# Shaping a nanobody against a nucleotidyltransferase domain

Our target was a polymerase beta nucleotidyltransferase domain-containing protein from Ignavibacteria: MNKAELKNKIVDSLKGEKEIERIIIFGSFNKSKSPNDIDIAVVQNSSDNYLTLALKYRKLIRNISKEIAVDIFPIVGKNKNSFFTSEVASGEVIYARGN

Our starting binder was this nanobody: EVQLVESGGGLVQPGRSLTLSCAASGFTVSNYLMTWYRQAPGKQRELVAFIQKRRALYADSVKGRFTISRDNAKNSIYLQMNSLRPEDTALYYCAAESRRGTNDDGEPDYWGQGTQVTVSS

Here is the predicted structure of the unmutated complex.
């Protein structure tokens, strides 16, 4: 499965969740010819706790995670954890609600 | 055999520090989402911190006071807890979750037995 197909499958698996505002691919995936894993940030506005969201999103993308190791990170809105800021900010937005 | 063994808990006064350790065997910690949870009596288990690769996330209640770290050579993760408060009193658990989708029930794959932290004057 090429990178574009993988990204489309990720979006299709997640975009049905109403709380999701953006989906961002970050880290080394786009920089590598043969990536070993994919890092996904899910910008969302749910009131659910982190564990609940992380497990839900991992379940939704299970078919992708069978093919490549997936790190999926729900993050809250725009006022979130600064240790992700530069990596996620330079990532590729593959889905935005309202597009 | 997979094991997670927490250590470093104890009774401390408010404002003091503790370092918790979680030693893993049967898997490589850098290949897993490694998480610290805690549970106080009568409360729900809550996320404290997680580390994956070199990325860390913290609960708002501990941010700025706690630091999670990983030592790949010792196959261990740590939780440095500074400026401890009575509300940090809880049983602290280490947990591990595979990055590949091998478990569909939404729970961590492995849990430690826990180490008690009690903050009391």
């Amino acid at each position: 499965m090429n990178k574009a197909e993988l990204k489309n499958k990720i979006v299709d698996s997640l975009k049905g969740e109403k709380e999701i505002e953006r989906i961002i691919i970050f880290g080394s995936f786009n920089k590598s010819k043969s990536p070993n894993d994919i890092d996904i940030a899910v910008v969302q506005n749910s009131s659910d706790n982190y564990l609940t969201l992380a497990l839900k999103y991992r379940k939704l993308i299970r078919n992708i995670s069978k093919e490549i190791a997936v790190d999926i990170f729900p993050i809250v809105g725009k006022n979130k954890n600064s240790f992700f800021t530069s990596e996620v900010a330079s990532g590729e937005v593959i889905y935005a609600r309202g597009n | 055999e997979v094991q997670l063994v927490e250590s470093g808990g104890g009774l401390v006064q408010p404002g003091r520090s503790l370092t918790l350790s979680c030693a893993a065997s049967g898997f490589t910690v850098s290949n897993y989402l490694m998480t610290w949870y805690r549970q106080a009596p009568g409360k729900q288990r809550e996320l404290v911190a997680f580390i994956q690769k070199r990325r860390a996330l913290y609960a708002d209640s501990v941010k700025g006071r706690f630091t999670i770290s990983r030592d790949n050579a010792k196959n261990s993760i740590y939780l440095q807890m500074n400026s401890l408060r009575p509300e940090d009193t809880a049983l602290y658990y280490c947990a591990a979750e595979s990055r590949r989708g091998t478990n569909d029930d939404g729970e961590p794959d492995y849990w430690g037995q826990g180490t008690q932290v009690t903050v009391s004057s």

The site on the target offered hydrophobic side chains, including Leu51, Leu55, Phe73 and Phe83, an acidic group of Asp37, Asp39 and Asp71, and a basic helical stretch carrying Arg58, Arg62 and Lys66.

Every structure and every shift in binding came from computation, not measurement. We compared each variant with the reference, meaning the best design up to that point. Residues were numbered sequentially along each chain, without an antibody scheme.

## 1. Leu57 to Ala and Gly101 to Pro

Carrying Leu57 to Ala in CDR2 and Gly101 to Pro in CDR3, the nanobody was predicted to bind much as before. Neither it nor the starting design could be placed reliably on the target, so we had no contacts to compare. The start remained the reference.

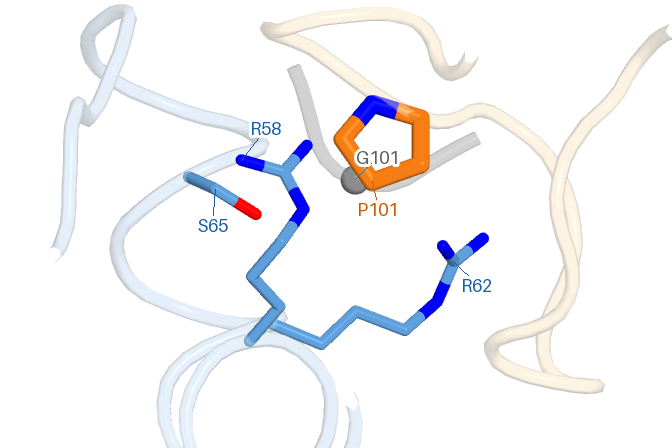
Binder Gly101 to Pro, with the old residue in gray, the new in orange, and target Arg58, Arg62 and Ser65 in blue. These views use one predicted model apiece and draw its polar contacts as dashes; a bond that most other predictions lack is treated as absent in the text.

## 2. Asp104 to Phe

The binder was changed by Asp104 to Phe in CDR3, and what followed was weaker predicted binding. An acid gave way to an aromatic ring, but without a trustworthy pose the cause stayed unclear.

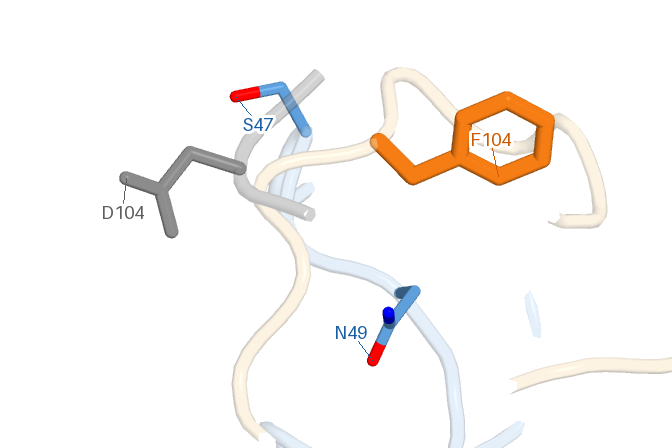
Asp104 to Phe, with the old binder laid onto the new pose, beside target Ser47 and Asn49.

## 3. Ser98 to Leu and Asn103 to Tyr

Ser98 to Leu and Asn103 to Tyr, placed in the reference, seemed unfavorable to modelled binding. Both enlarged small polar residues in CDR3. The binder's placement was still uncertain, and neither mutation could be singled out.

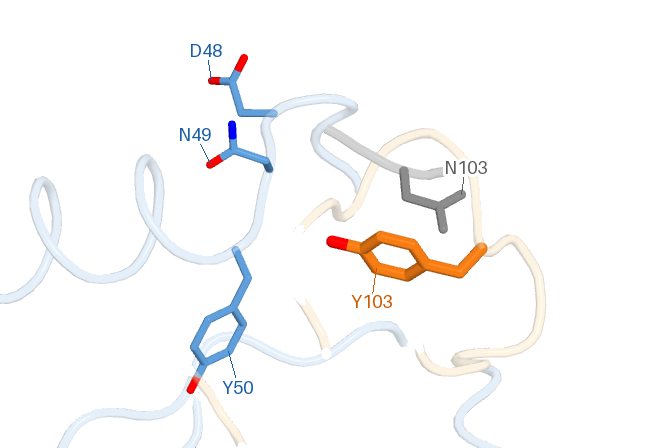
Asn103 to Tyr, with the old binder laid onto the new pose, beside target Asp48, Asn49 and Tyr50.

## 4. Tyr58 to Trp and Arg99 to Thr

When Tyr58 to Trp and Arg99 to Thr were introduced into the reference, predicted binding declined. CDR2 gained a larger ring and CDR3 lost a positive charge, though no dependable contacts emerged to explain the decline.

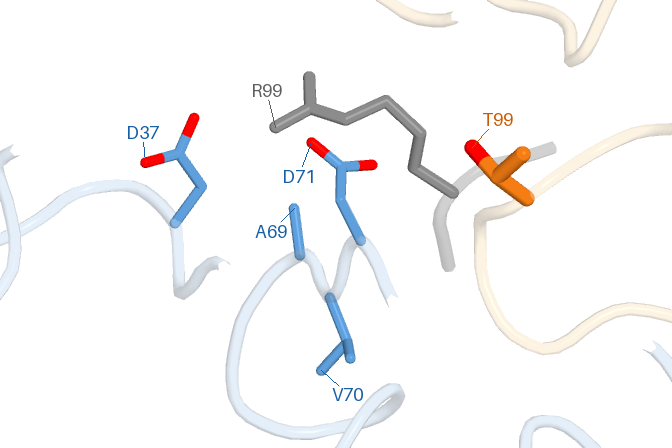
Arg99 to Thr, with target Asp37, Ala69, Val70 and Asp71.

## 5. Phe50 to Leu and Ser98 to Gly

With Phe50 to Leu and Ser98 to Gly, the nanobody was expected to be a weaker binder. The pair removed a ring from CDR2 and may have loosened CDR3. The pose remained unresolved, and we kept the starting design.

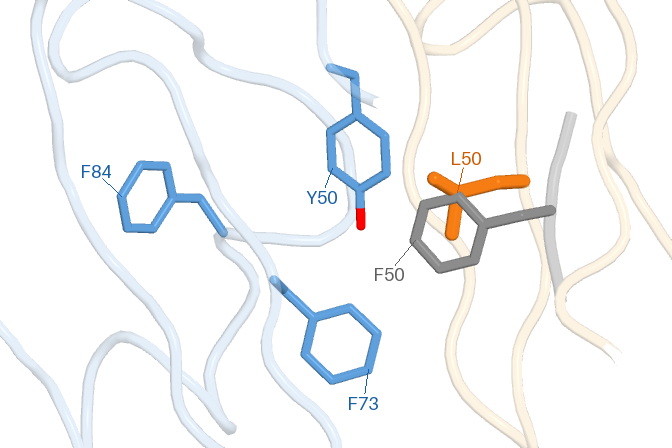
Phe50 to Leu, with target Tyr50, Phe73 and Phe84.

## 6. Ala56 to Gly and Gly101 to Pro

The binder received Ala56 to Gly in CDR2 and Gly101 to Pro in CDR3, and computed binding was enhanced. Both mutations were carried forward.

We now had a credible pose, in which Pro101 rested against target Arg62 and Ser65 while Gly56 made no lasting contact. Glycine frees the backbone and proline restricts it, so the pair may have reshaped the loops. The same proline had brought no net gain in variant 1, so we could not credit it alone.

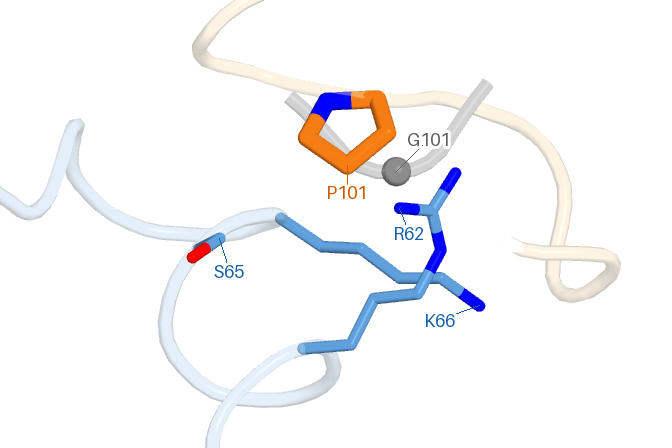
Gly101 to Pro, with the old binder laid onto the new pose, beside target Arg62, Ser65 and Lys66.

## 7. Pro101 to Ala

Pro101 to Ala appeared inconsequential for predicted binding, and the reference kept its proline. Alanine still lay against target Arg62 and Ser65, reached Lys66, and formed a backbone hydrogen bond with Ser65. Binder Arg99 gained a backbone bond to target Val70, while binder Asn103 lost its hydrogen bonds to Arg62. These gains and losses plausibly cancelled.

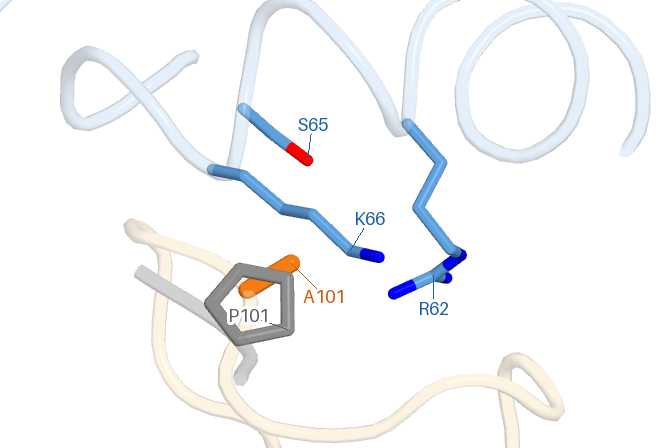
Pro101 to Ala, with target Arg62, Ser65 and Lys66.

## 8. Arg55 to His and Tyr58 to Ala

When Arg55 to His and Tyr58 to Ala entered CDR2, modelled binding declined. Arg55 had lain against target Phe73, Phe83 and Phe84, whereas Tyr58 had only grazed target Leu51. The variant had no reliable pose. A shorter histidine may have covered the aromatic patch less well, but losing the tyrosine could also have mattered.

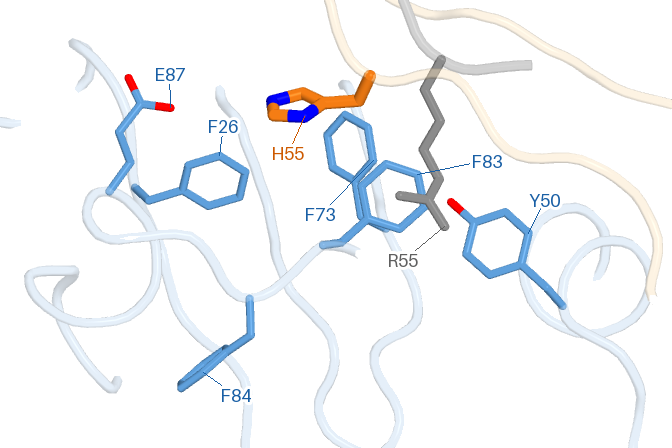
Arg55 to His, with target residues including Phe73, Phe83 and Phe84.

## 9. Gln52 to Asp

Carrying Gln52 to Asp in CDR2, the nanobody was predicted to be a far weaker binder. The glutamine had hydrogen-bonded to target Arg58 and the backbone of Ile72, while fitting against Asp71 and Phe73. With aspartate, the binder could no longer be placed with confidence. This side chain is shorter, lacks the amide's hydrogen bond donor and would bring negative charge near Asp71, any of which could explain the loss.

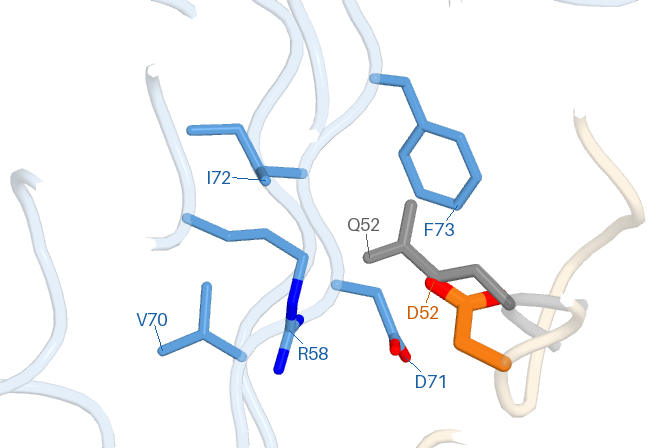
Gln52 to Asp, laid onto the earlier pose, with target Arg58, Asp71, Ile72 and Phe73.

## 10. Arg55 to Tyr

CDR2 was changed by Arg55 to Tyr, and what followed was a large gain in predicted binding. This became the reference.

Arginine had contacted target Phe73, Phe83 and Phe84; tyrosine contacted Phe73 and Phe83. The gain therefore came without new partners. A large, neutral ring probably suited these phenylalanines better than a flexible, charged chain, which is costly to immobilize and to withdraw from water.

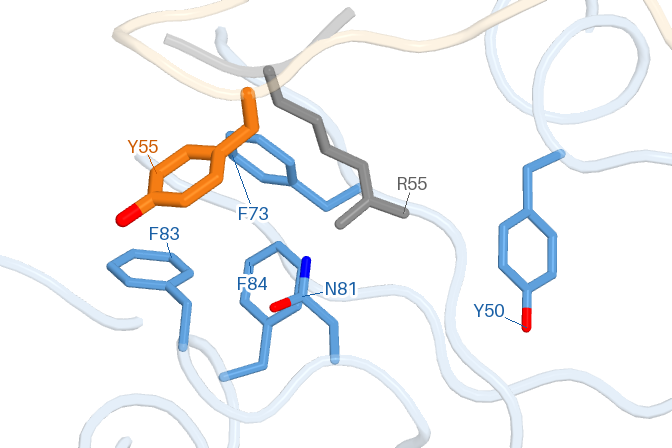
Arg55 to Tyr, with target residues including Phe73, Phe83 and Phe84.

## 11. Gln52 to Val and Arg99 to Met

Gln52 to Val and Arg99 to Met, placed in the reference, seemed highly unfavorable to computed binding, and left no dependable pose. Arg99 in CDR3 had formed salt bridges with target Asp37 and Asp71 and touched Ala69. Methionine could not supply that charge, nor could valine replace glutamine's hydrogen bonds to target Arg58 and Ile72. Either loss might have been responsible.

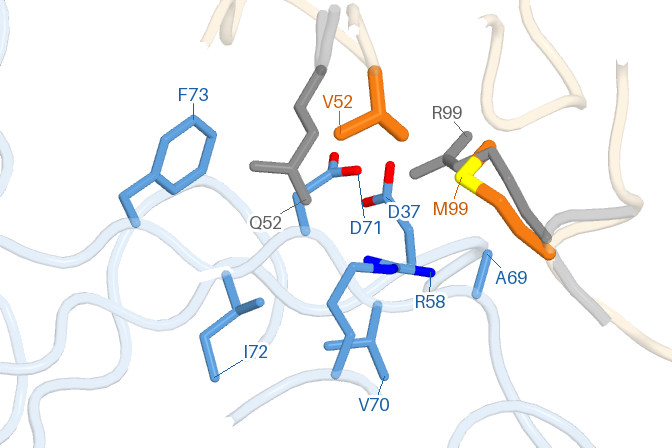
Gln52 to Val and Arg99 to Met, laid onto the earlier pose, with target Asp37, Arg58, Asp71 and Ile72.

## 12. Leu33 to Tyr and Gln52 to Trp

When Leu33 to Tyr in CDR1 and Gln52 to Trp in CDR2 were introduced, predicted binding fell steeply. Both original residues had met target Arg58, leucine through packing and glutamine through a hydrogen bond. Bulky rings may have crowded that spot, although the variant's placement was too uncertain to show it.

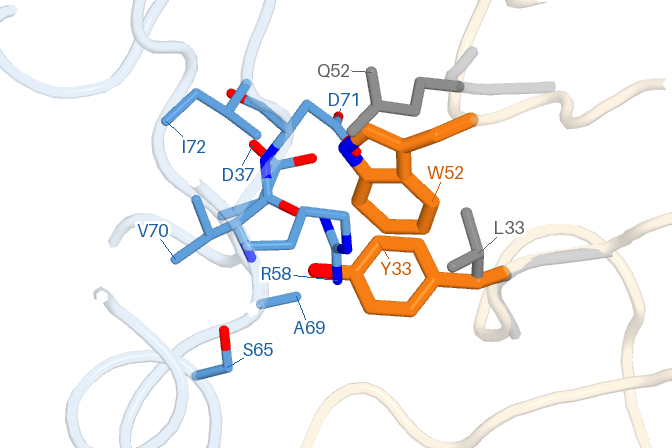
Leu33 to Tyr and Gln52 to Trp, laid onto the earlier pose, with target Arg58, Asp71 and Ile72.

## 13. Asn103 to Tyr

With Asn103 to Tyr alone in CDR3, the nanobody was expected to bind more weakly than the reference. Asparagine had hydrogen-bonded to target Arg62 through both backbone and side chain, while tyrosine found no stable partner. Variant 7 had shed those bonds at no net cost, so the difference here may have been that nothing replaced them.

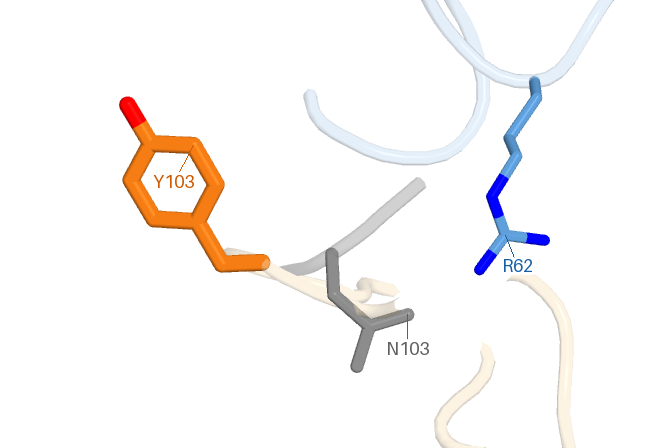
Asn103 to Tyr, with target Arg62.

## 14. Phe50 to Glu

The binder was altered by Phe50 to Glu in CDR2, and modelled binding was severely impaired. The ring had covered target Leu51, Ala54 and Leu55. Glutamate kept only Leu51 and added a salt bridge to target Arg58. Elsewhere, binder Gln52 and Asp60 lost their respective hydrogen bonds to target Arg58 and Asn49, and binder Pro101 left target Lys66. The new charge pair apparently could not repay the lost hydrophobic packing and the wider disturbance.

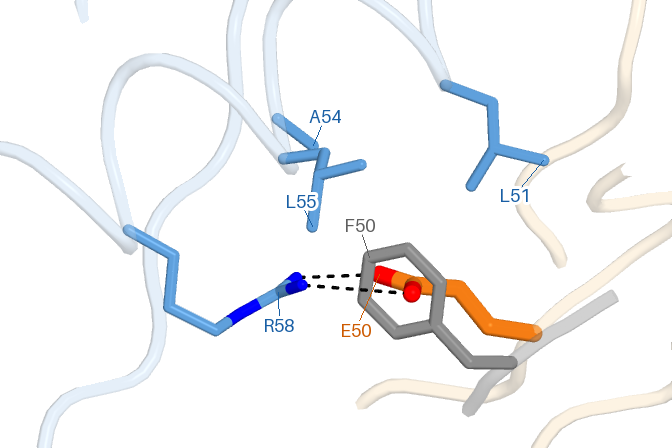
Phe50 to Glu, with target Leu51, Ala54, Leu55 and Arg58.

## 15. Leu57 to Ala and Asp105 to Ser

Leu57 to Ala in CDR2 and Asp105 to Ser in CDR3 appeared favorable to predicted binding, and both joined the reference. Leucine had leaned on target Leu51, whereas alanine met target Tyr50. Position 105 only brushed target Arg62, before and after. The smaller residue at 57 may have let CDR2 settle differently, but these contacts did not reveal which mutation helped.

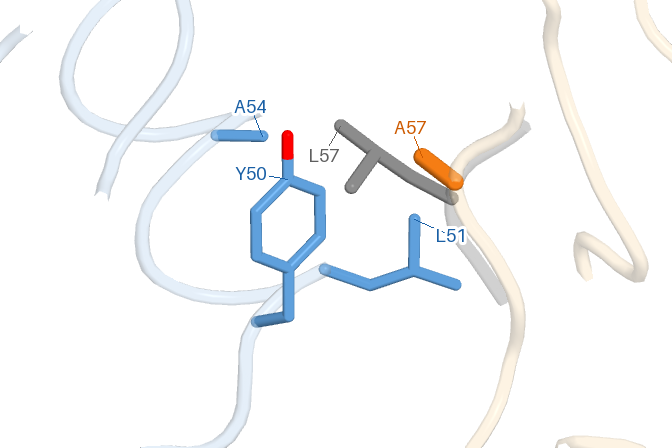
Leu57 to Ala, with target Tyr50, Leu51 and Ala54.

## 16. Pro101 to Ser and Ser105 to Trp

When Pro101 to Ser and Ser105 to Trp were introduced into CDR3, computed binding declined. Ser101 stayed against target Ser65 and Lys66 and hydrogen-bonded to Ser65, but lost proline's contact with Arg62. Trp105 made no persistent contact, and binder Asn103 lost its backbone bond to Arg62. Binder Arg99 gained a backbone bond to target Val70, and binder Arg100 gained contacts with Lys66 and Glu67. Loosening around Arg62, or an unpartnered tryptophan, may have outweighed those additions.

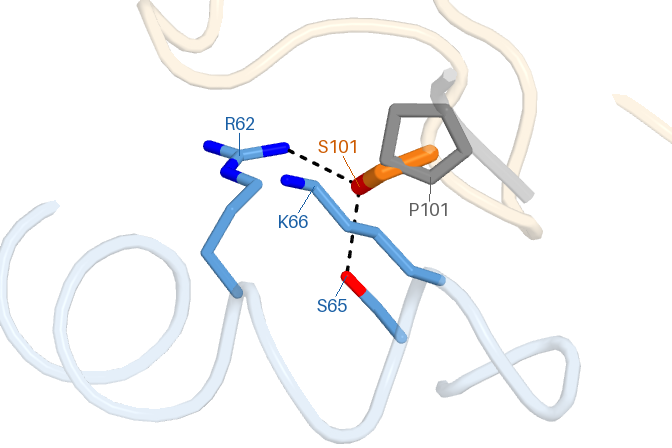
Pro101 to Ser, with target Arg62, Ser65 and Lys66.

## 17. Gln52 to Ala and Arg100 to Leu

Carrying Gln52 to Ala in CDR2 and Arg100 to Leu in CDR3, the nanobody was predicted to bind far more weakly, and its pose became uncertain. Gln52 had hydrogen-bonded to the target backbone at Ile72, and Arg100 had done so at Glu67 while lying along Ile68 and Ala69. Neither new side chain could make such a bond, so both mutations may have contributed.

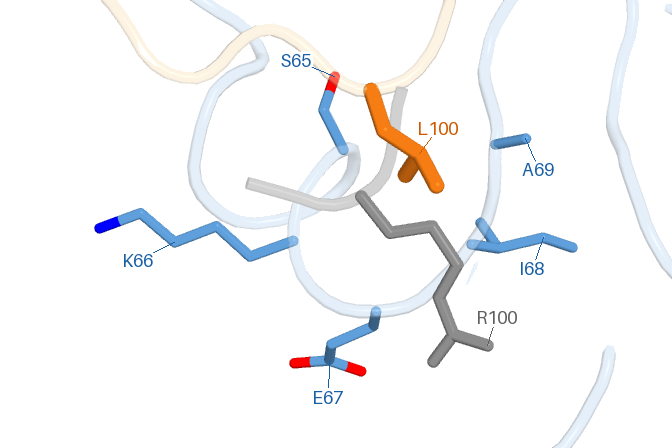
Arg100 to Leu, with target residues including Glu67, Ile68 and Ala69.

## What the predictions favored

The best design overall was variant 15: EVQLVESGGGLVQPGRSLTLSCAASGFTVSNYLMTWYRQAPGKQRELVAFIQKRYGAYADSVKGRFTISRDNAKNSIYLQMNSLRPEDTALYYCAAESRRPTNDSGEPDYWGQGTQVTVSS

It carried Arg55 to Tyr, Ala56 to Gly, Leu57 to Ala, Gly101 to Pro and Asp105 to Ser. It was predicted to bind far better than the start, with moderate confidence in the modelled interface.

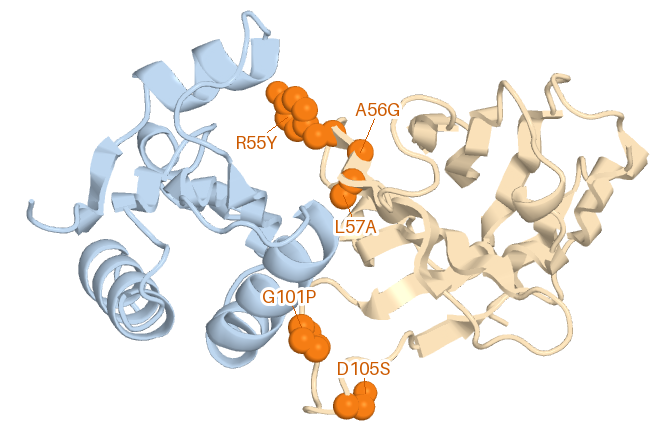
The final complex, with the target pale blue, the binder pale orange and the side chains that differ from the start as orange spheres.

The predictions favored aromatic rings against the target's hydrophobic patches. Binder Phe50 covered the helix bearing Leu51 and Leu55, alongside framework Leu47. Binder Tyr55 met target Phe73, Phe83 and Phe84 in this design and hydrogen-bonded to Glu87. Small residues at binder positions 56, 57 and 105 were part of successful pairs, though none was tested alone, and either proline or alanine served at 101.

The polar surface called for matching partners. Binder Gln52 and Arg100 reached the target backbone, and binder Lys53 and Arg99 paired with the acidic group. Along the basic helix, binder Glu97 and Asn103 engaged Arg62, and binder Asp104 engaged Lys66. The roles of Leu47, Lys53 and Glu97 rested on the modelled structure alone.

The predictions argued against an acid at binder position 50 and against bulky rings at 103 to 105, although only the ring at 103 was tested alone from a reliable pose. Above all, they favored keeping glutamine at 52, since every variant that replaced it fared far worse.